Design review of a minibinder against an actinomycete sensor histidine kinase

The target was a sensor histidine kinase from Actinomycetes, possibly a single domain of it.

Target sequence: MRAEELSGLVTDLIDLARDDDPTAPRVPFEDLRADTLVRDCLDRARRHWPAIAFDTELEPTTVYGNPERLTRAVTNLLDNAAKFSPPHGTVRVELTGRCLSVRDSGPGIAAQDLPHVFDRFYRSPTARSTPGHGLGLAIVAQVAAAHDVQLTVASELGHGAEFRLSFPTARTER

The starting design was a 64-residue minibinder: MSSYRDFKRFVREFLEKNPIERAELTLPNPNLIIIEFFIKDSDEYYVFFYDKRDGLFRMERRRR

Structure prediction before any mutation:
Amino acid sequence: MRAEELSGLVTDLIDLARDDDPTAPRVPFEDLRADTLVRDCLDRARRHWPAIAFDTELEPTTVYGNPERLTRAVTNLLDNAAKFSPPHGTVRVELTGRCLSVRDSGPGIAAQDLPHVFDRFYRSPTARSTPGHGLGLAIVAQVAAAHDVQLTVASELGHGAEFRLSFPTARTER
Amino acid sequence: MSSYRDFKRFVREFLEKNPIERAELTLPNPNLIIIEFFIKDSDEYYVFFYDKRDGLFRMERRRR
Repeated sequence: MRAEELSGLVTDLIDLARDDDPTAPRVPFEDLRADTLVRDCLDRARRHWPAIAFDTELEPTTVYGNPERLTRAVTNLLDNAAKFSPPHGTVRVELTGRCLSVRDSGPGIAAQDLPHVFDRFYRSPTARSTPGHGLGLAIVAQVAAAHDVQLTVASELGHGAEFRLSFPTARTER
Repeated sequence: MSSYRDFKRFVREFLEKNPIERAELTLPNPNLIIIEFFIKDSDEYYVFFYDKRDGLFRMERRRR
């Protein structure tokens, strides 16, 4: 296991444990530009996945949330999309109508696997041949819940997967 | 926990009988799981609702 992957795994485990603990202090929320946050995540993803084409359209969008937690969720979505994409595949990233959409060009998600993709440590039979620990999507779901973000995944096997984060229009009190 | 296991079994049995062309899973809030299954070669789709608070689930048939 590479040091980078171990560090990400440890961070994800700490985040999951902290959110399970009702005595843990709540993380602070602030108004932030989601388009800027996503753009920063994309810059890192392009360096990490140089063979993947990230096709983007990011509308200016202000959301209320924790920048570190949202960065982690977006990073996990981009990494998921890139690692399951074919060589020289395209990952389409859109932020429009307060909805962040990440669509890959990989094998997609079988209908029988769909209920499980956000479970901790779950890895589909197809995914077991790729690097990963089954925590990334669980972190996305946890961050979405904490931010009152609706999370959607849509897929047809053989035709890629699309993950959507729909940010609320009304500020949620923390 | 057994209720979520029952829900997953119900979904699995449904999928064994119904060929699906596309699926969507939505988590609108921490307590609710919604799954939509679009039936192959049909305008029909099925919506499954699971509520973590009471462990109850239901299914609705719909048309696009």

The site comprised a helical patch around Leu114, Pro115 and His116, nearby loop residues including Ala111, Phe118 and Asp119, and a strand from Gln150 to Ser155. All structures and binding outcomes described here were computed by a structure prediction model, not measured. Each variant was made from, and compared with, the best design so far, called the working design. Replacements were always in the binder, and every residue numbered above 100 belongs to the target.

1. Replacing arginine 22 with glutamine, in the binder's first strand, was predicted to be deleterious. Arg22 had rested against the target's Glu156, and the variant had no reliable binding pose. Losing a positive charge beside that acidic residue may have been the cause.

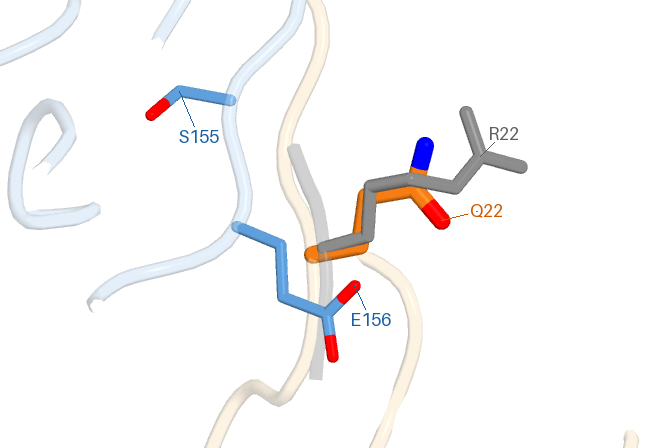
Arginine 22 to glutamine near Ser155 and Glu156, with the old side chain in gray, the new one in orange and target residues in blue. Here and below, any dashes link polar atoms that lie close in one sampled model; the discussion ignores those that don't recur across predictions.

2. Glutamate 24 to phenylalanine, on the same strand, was predicted to be severely damaging. Glu24 had lain against Ala154 and formed a salt bridge with Arg164. An aromatic ring could not supply that charge pairing, which probably explains why the binder was no longer placed with confidence.

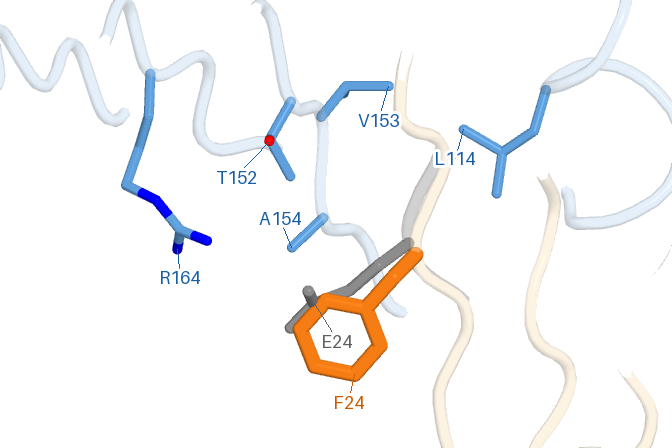
Glutamate 24 to phenylalanine, shown with Thr152, Ala154 and Arg164.

3. Glutamate 24 to glutamine, together with isoleucine 35 to valine in the second strand, was predicted to diminish binding. No dependable pose emerged. Glutamine removed the charge facing Arg164, while valine shortened a side chain that had touched Pro115, so either could have been responsible.

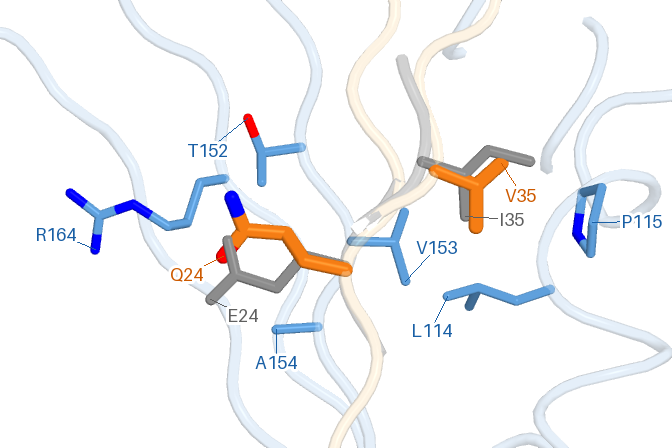
Glutamate 24 to glutamine and isoleucine 35 to valine, shown with Pro115, Ala154 and Arg164.

4. Proline 30 to glycine, in the loop after the first strand, was predicted to be beneficial. Pro30 had sat against Ala145, which Gly30 only grazed. The contacts did not explain the gain, though a more flexible loop may have helped. This variant became the working design.

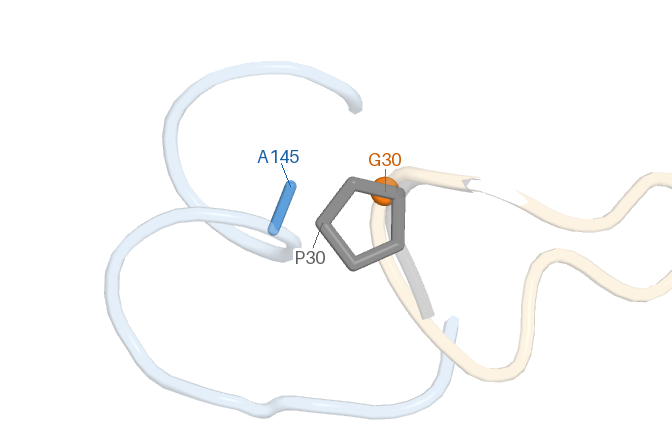
Proline 30 to glycine beside Ala145.

5. Changing leucine 27 to serine was predicted to diminish binding sharply. Leu27, in the first strand, had nestled against Phe118 and Leu151 and made a backbone hydrogen bond with Leu151. The variant's pose was uncertain, plausibly because a small polar side chain left that hydrophobic surface uncovered.

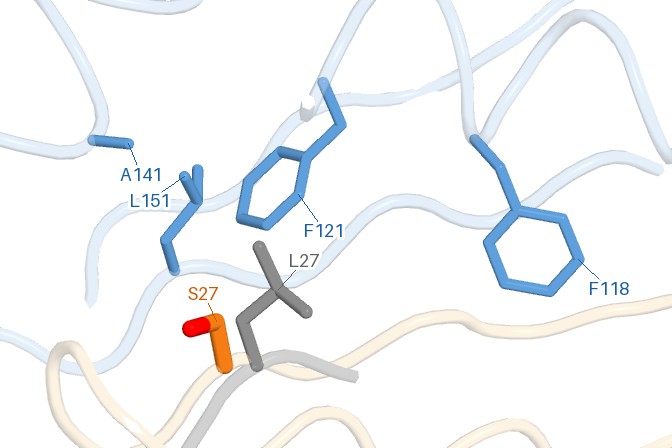
Leucine 27 to serine, shown with Phe118, Phe121, Ala141 and Leu151.

6. Phenylalanine 37 to tryptophan, in the second strand, was predicted to be deleterious. The larger ring kept the contact with Ala111 and also reached Pro115. The added contact did not account for the loss, although the extra bulk may have fitted awkwardly.

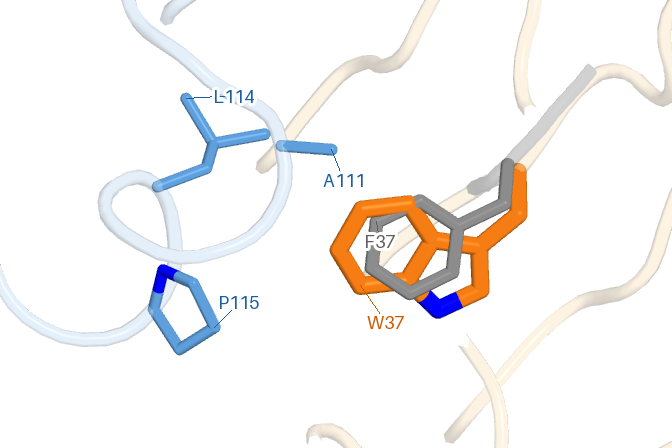
Phenylalanine 37 to tryptophan near Ala111, Leu114 and Pro115.

7. A large loss of binding was predicted for leucine 25 to tryptophan. Leu25, in the middle of the first strand, had fitted among Leu114, Phe118 and Val153, with a backbone hydrogen bond to Val153. Tryptophan gave no credible pose and was probably too large for the space.

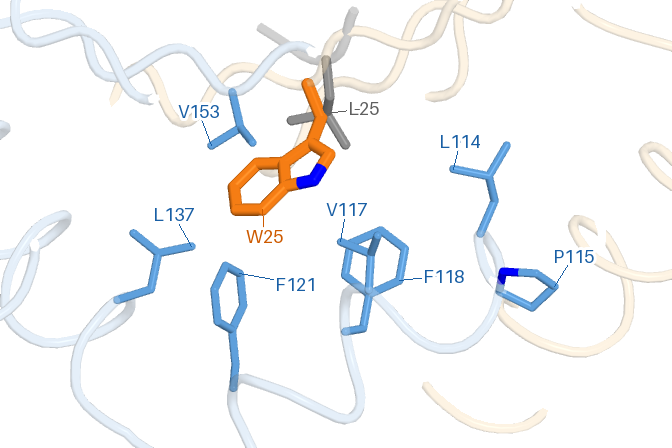
Leucine 25 to tryptophan among Leu114, Pro115, Phe118 and Val153.

8. Phenylalanine 37 to isoleucine was predicted to be highly damaging. Phe37 had leaned on Ala111, and without it the binder could not be positioned reliably. A shorter, branched side chain may have been unable to stand in for the flat ring.

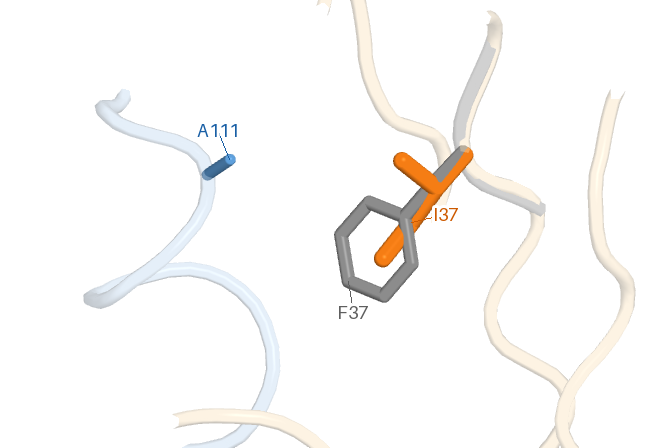
Phenylalanine 37 to isoleucine near Ala111, with the variant laid onto the earlier design's pose.

9. Arginine 22 to phenylalanine was predicted to diminish binding. The ring settled against Ala154 and Ser155, giving up arginine's contact with Glu156. As with glutamine, the result suggested a preference for positive charge here.

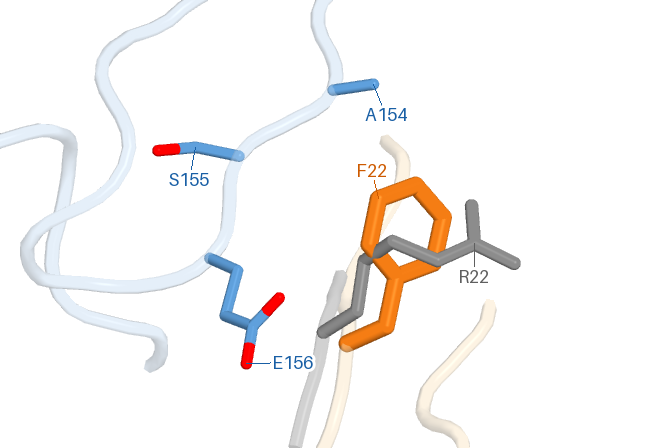
Arginine 22 to phenylalanine, shown with Ala154, Ser155 and Glu156.

10. Alanine 23 to serine, in the first strand, was predicted to boost binding greatly. Both residues made the same backbone hydrogen bond with Ser155, so the contacts offered no clear explanation. Serine stayed small while adding a hydroxyl, and is generally somewhat more at home in strands than alanine. It was carried into the working design alongside Gly30.

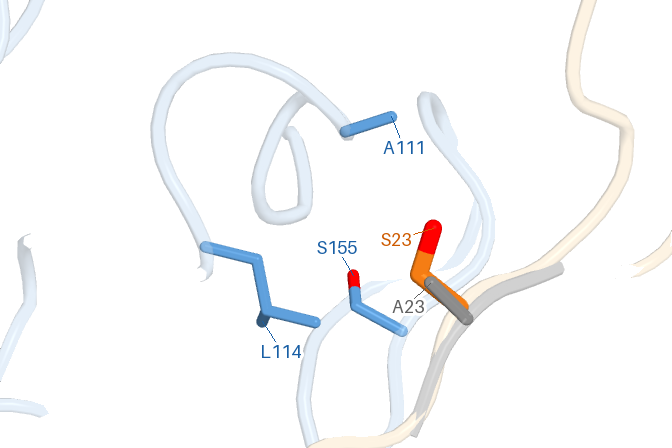
Alanine 23 to serine, shown with Ala111, Leu114 and Ser155.

11. Lysine 8 to tyrosine in the first helix, combined with phenylalanine 37 to tyrosine, was predicted to be neutral. Tyr8 gave up lysine's salt bridge with Asp119 but still touched His116, and both touched Pro115 and hydrogen-bonded to its backbone. Tyr37 stayed against Ala111 and added a hydrogen bond to that residue's backbone. Gains and losses may have balanced, and neither replacement was kept.

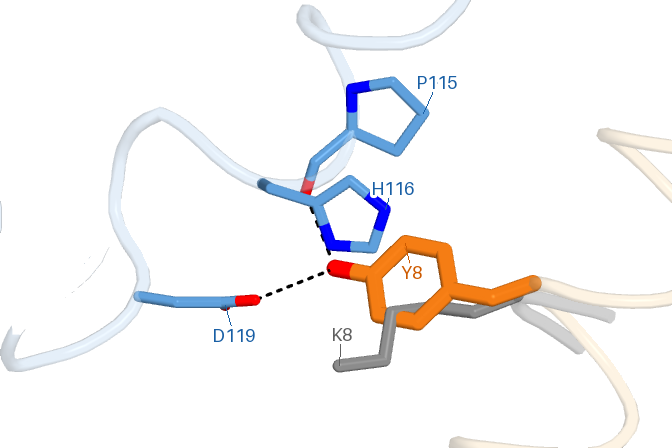
Lysine 8 to tyrosine, shown with Pro115, His116 and Asp119.

12. On its own, lysine 8 to tyrosine was predicted to be tolerated, with no clear gain. Tyr8 stayed against His116 and hydrogen-bonded to it, perhaps offsetting the lost salt bridge with Asp119. This implied that Tyr37 had also made little difference in the preceding variant. Lys8 was retained.

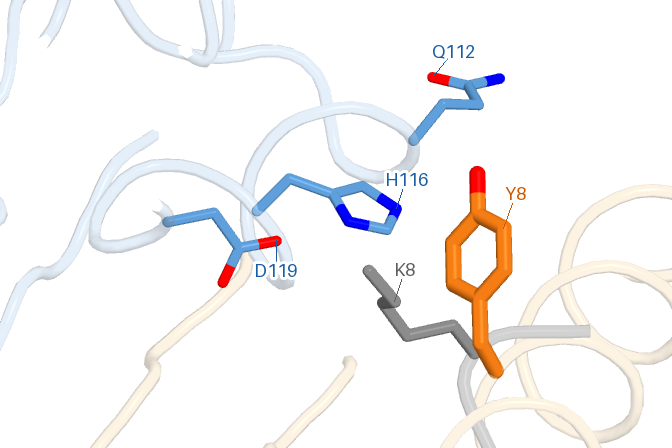
Lysine 8 to tyrosine near Gln112, His116 and Asp119.

13. Leucine 25 to proline was predicted to be strongly deleterious. The variant lacked a trustworthy pose. Proline has no backbone amide hydrogen and distorts strands, so it probably disrupted the pairing with Val153, besides giving up leucine's packing against Leu114, Pro115 and Phe118.

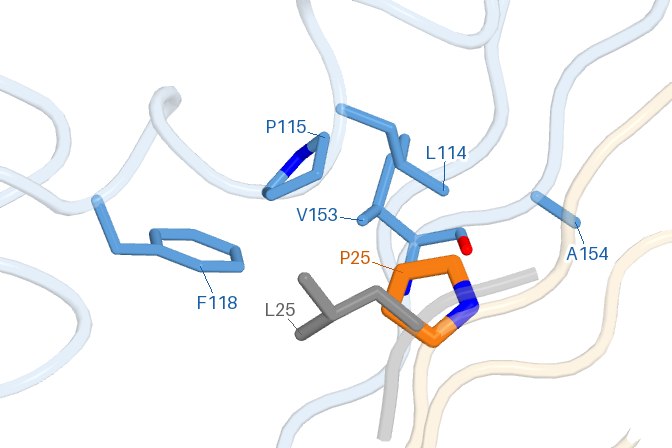
Leucine 25 to proline near Leu114, Phe118 and Val153, with the variant laid onto the earlier design's pose.

14. Serine 23 to arginine was predicted to diminish binding drastically. Ser23 had paired with the backbone of Ser155, whereas the arginine variant found no convincing placement. A position that accepted alanine and serine probably lacked room for a long, charged side chain.

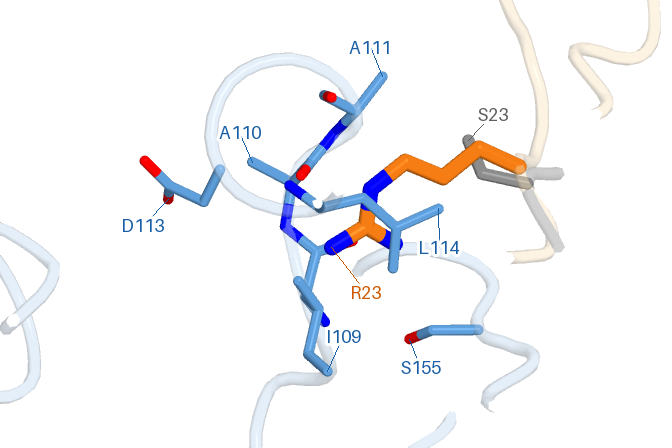
Serine 23 to arginine near Ala111, Leu114 and Ser155, with the variant laid onto the earlier design's pose.

15. Leucine 15 to isoleucine in the first helix, paired with arginine 22 to lysine, was predicted to be damaging. Ile15 kept leucine's contact with Ala111 but lost Gln112, while Lys22 stayed against Glu156. The lost contact made isoleucine the likelier cause, but neither replacement was tested alone.

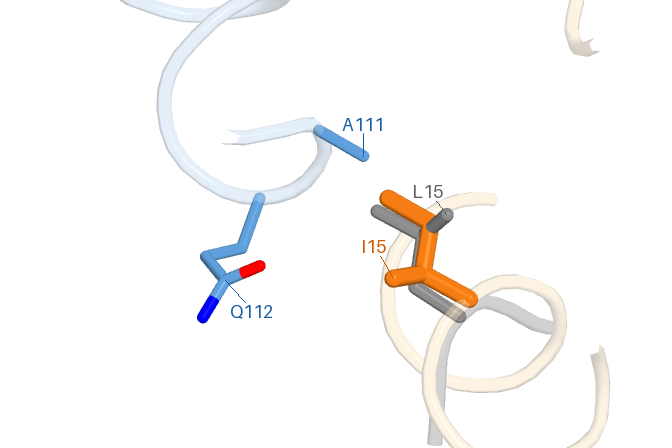
Leucine 15 to isoleucine beside Ala111 and Gln112.

16. Tyrosine 4 to arginine, early in the first helix, was predicted to be very damaging. Tyr4 had hydrogen-bonded to the backbone of Pro115 and to Asp119, against which it also lay. Arg4 made no lasting contact with the target despite the nearby negative charge, suggesting that the rigid ring and its hydroxyl had mattered.

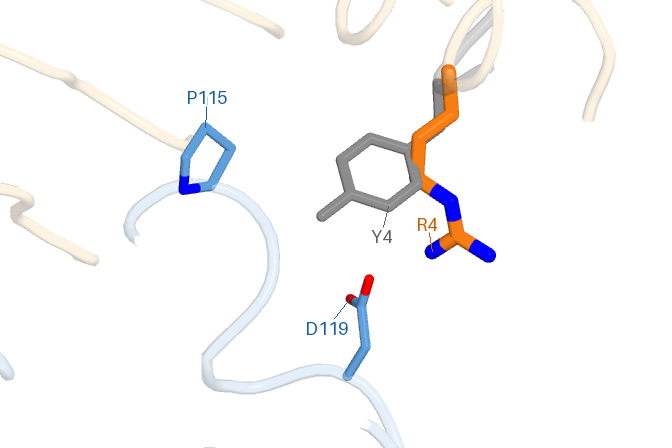
Tyrosine 4 to arginine, shown with Pro115 and Asp119.

17. Arginine 22 to lysine, together with leucine 25 to glutamine, was predicted to be advantageous. Lys22 preserved the positive charge against Glu156. Gln25 lost leucine's side-chain contacts with Pro115 and Val153, but kept those with Leu114 and Phe118 and the backbone pairing with Val153. It also gained a hydrogen bond to the backbone of Leu114. That bond was a plausible source of the gain, though the two effects were not separated. Both replacements entered the working design.

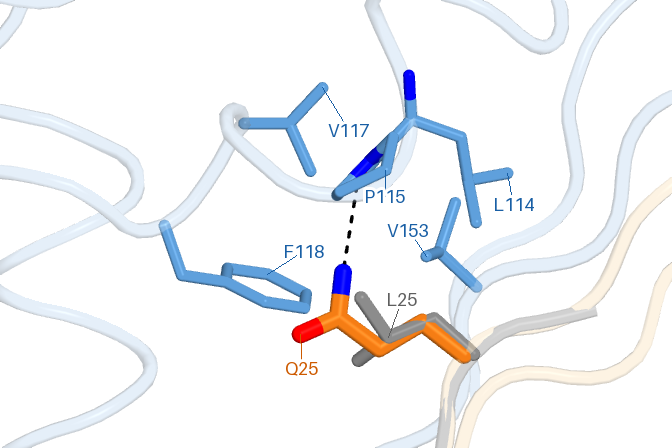
Leucine 25 to glutamine among Leu114, Pro115, Phe118 and Val153.

18. In this new background, lysine 8 to tyrosine was predicted to be neutral. Tyr8 kept the packing against Pro115 and His116, but traded lysine's hydrogen bond to His116 and salt bridge with Asp119 for a hydrogen bond to the backbone of Pro115. The binder's Tyr4 also stopped resting against Asp119. The exchange appeared roughly even, and Lys8 stayed.

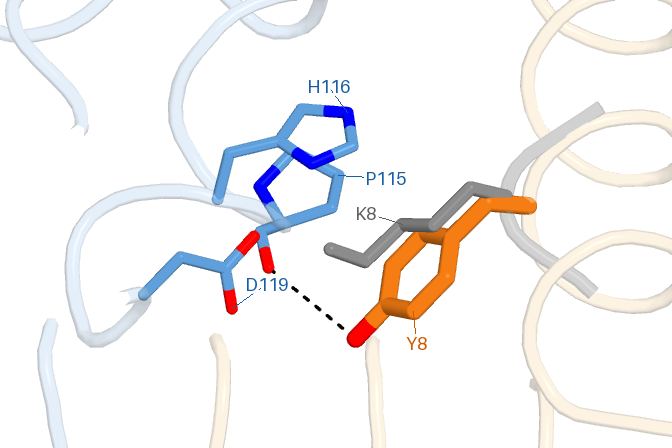
Lysine 8 to tyrosine beside Pro115, His116 and Asp119.

The best design overall was variant 17, which carried Lys22, Ser23, Gln25 and Gly30. It had a confidently modelled interface and was predicted to bind far better than the starting design.

Final sequence: MSSYRDFKRFVREFLEKNPIEKSEQTLPNGNLIIIEFFIKDSDEYYVFFYDKRDGLFRMERRRR

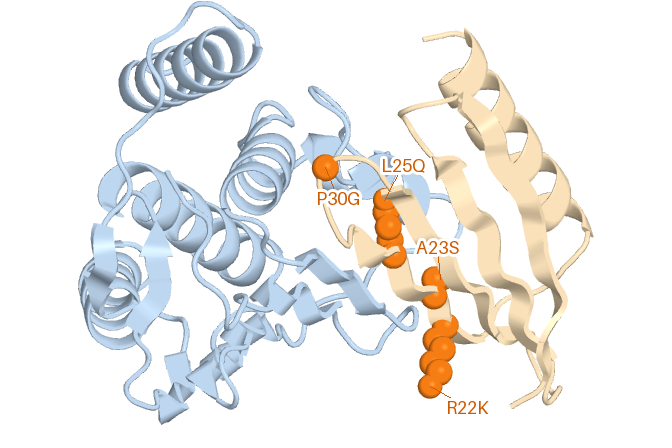
The whole final complex, with the target in pale blue, the binder in pale orange and the side chains that differ from the start as orange spheres.

The predictions favored a binder strand paired with the target's strand, through backbone hydrogen bonds from positions 23, 25 and 27 to Ser155, Val153 and Leu151. Position 23 did best with a small serine, which touched Leu114 in the final design. Position 25 suited a medium-sized side chain, with glutamine offering both packing and a hydrogen bond, and position 27 favored hydrophobic leucine against Phe118. The preferred charges complemented the target's: positive at 22 beside Glu156, and negative at 24 facing Arg164.

Beyond that strand, the predictions favored tyrosine at 4 near Asp119, lysine or tyrosine at 8 against His116, a phenylalanine-sized ring at 37 against Ala111, and glycine over proline at 30. Leu15 and Ile35 appeared worth keeping, although each was changed only as part of a pair. The predictions argued against bulk at 23 or 25, proline within the paired strand, a small polar residue at 27, uncharged residues at 22 or 24, arginine at 4, and tryptophan or isoleucine at 37.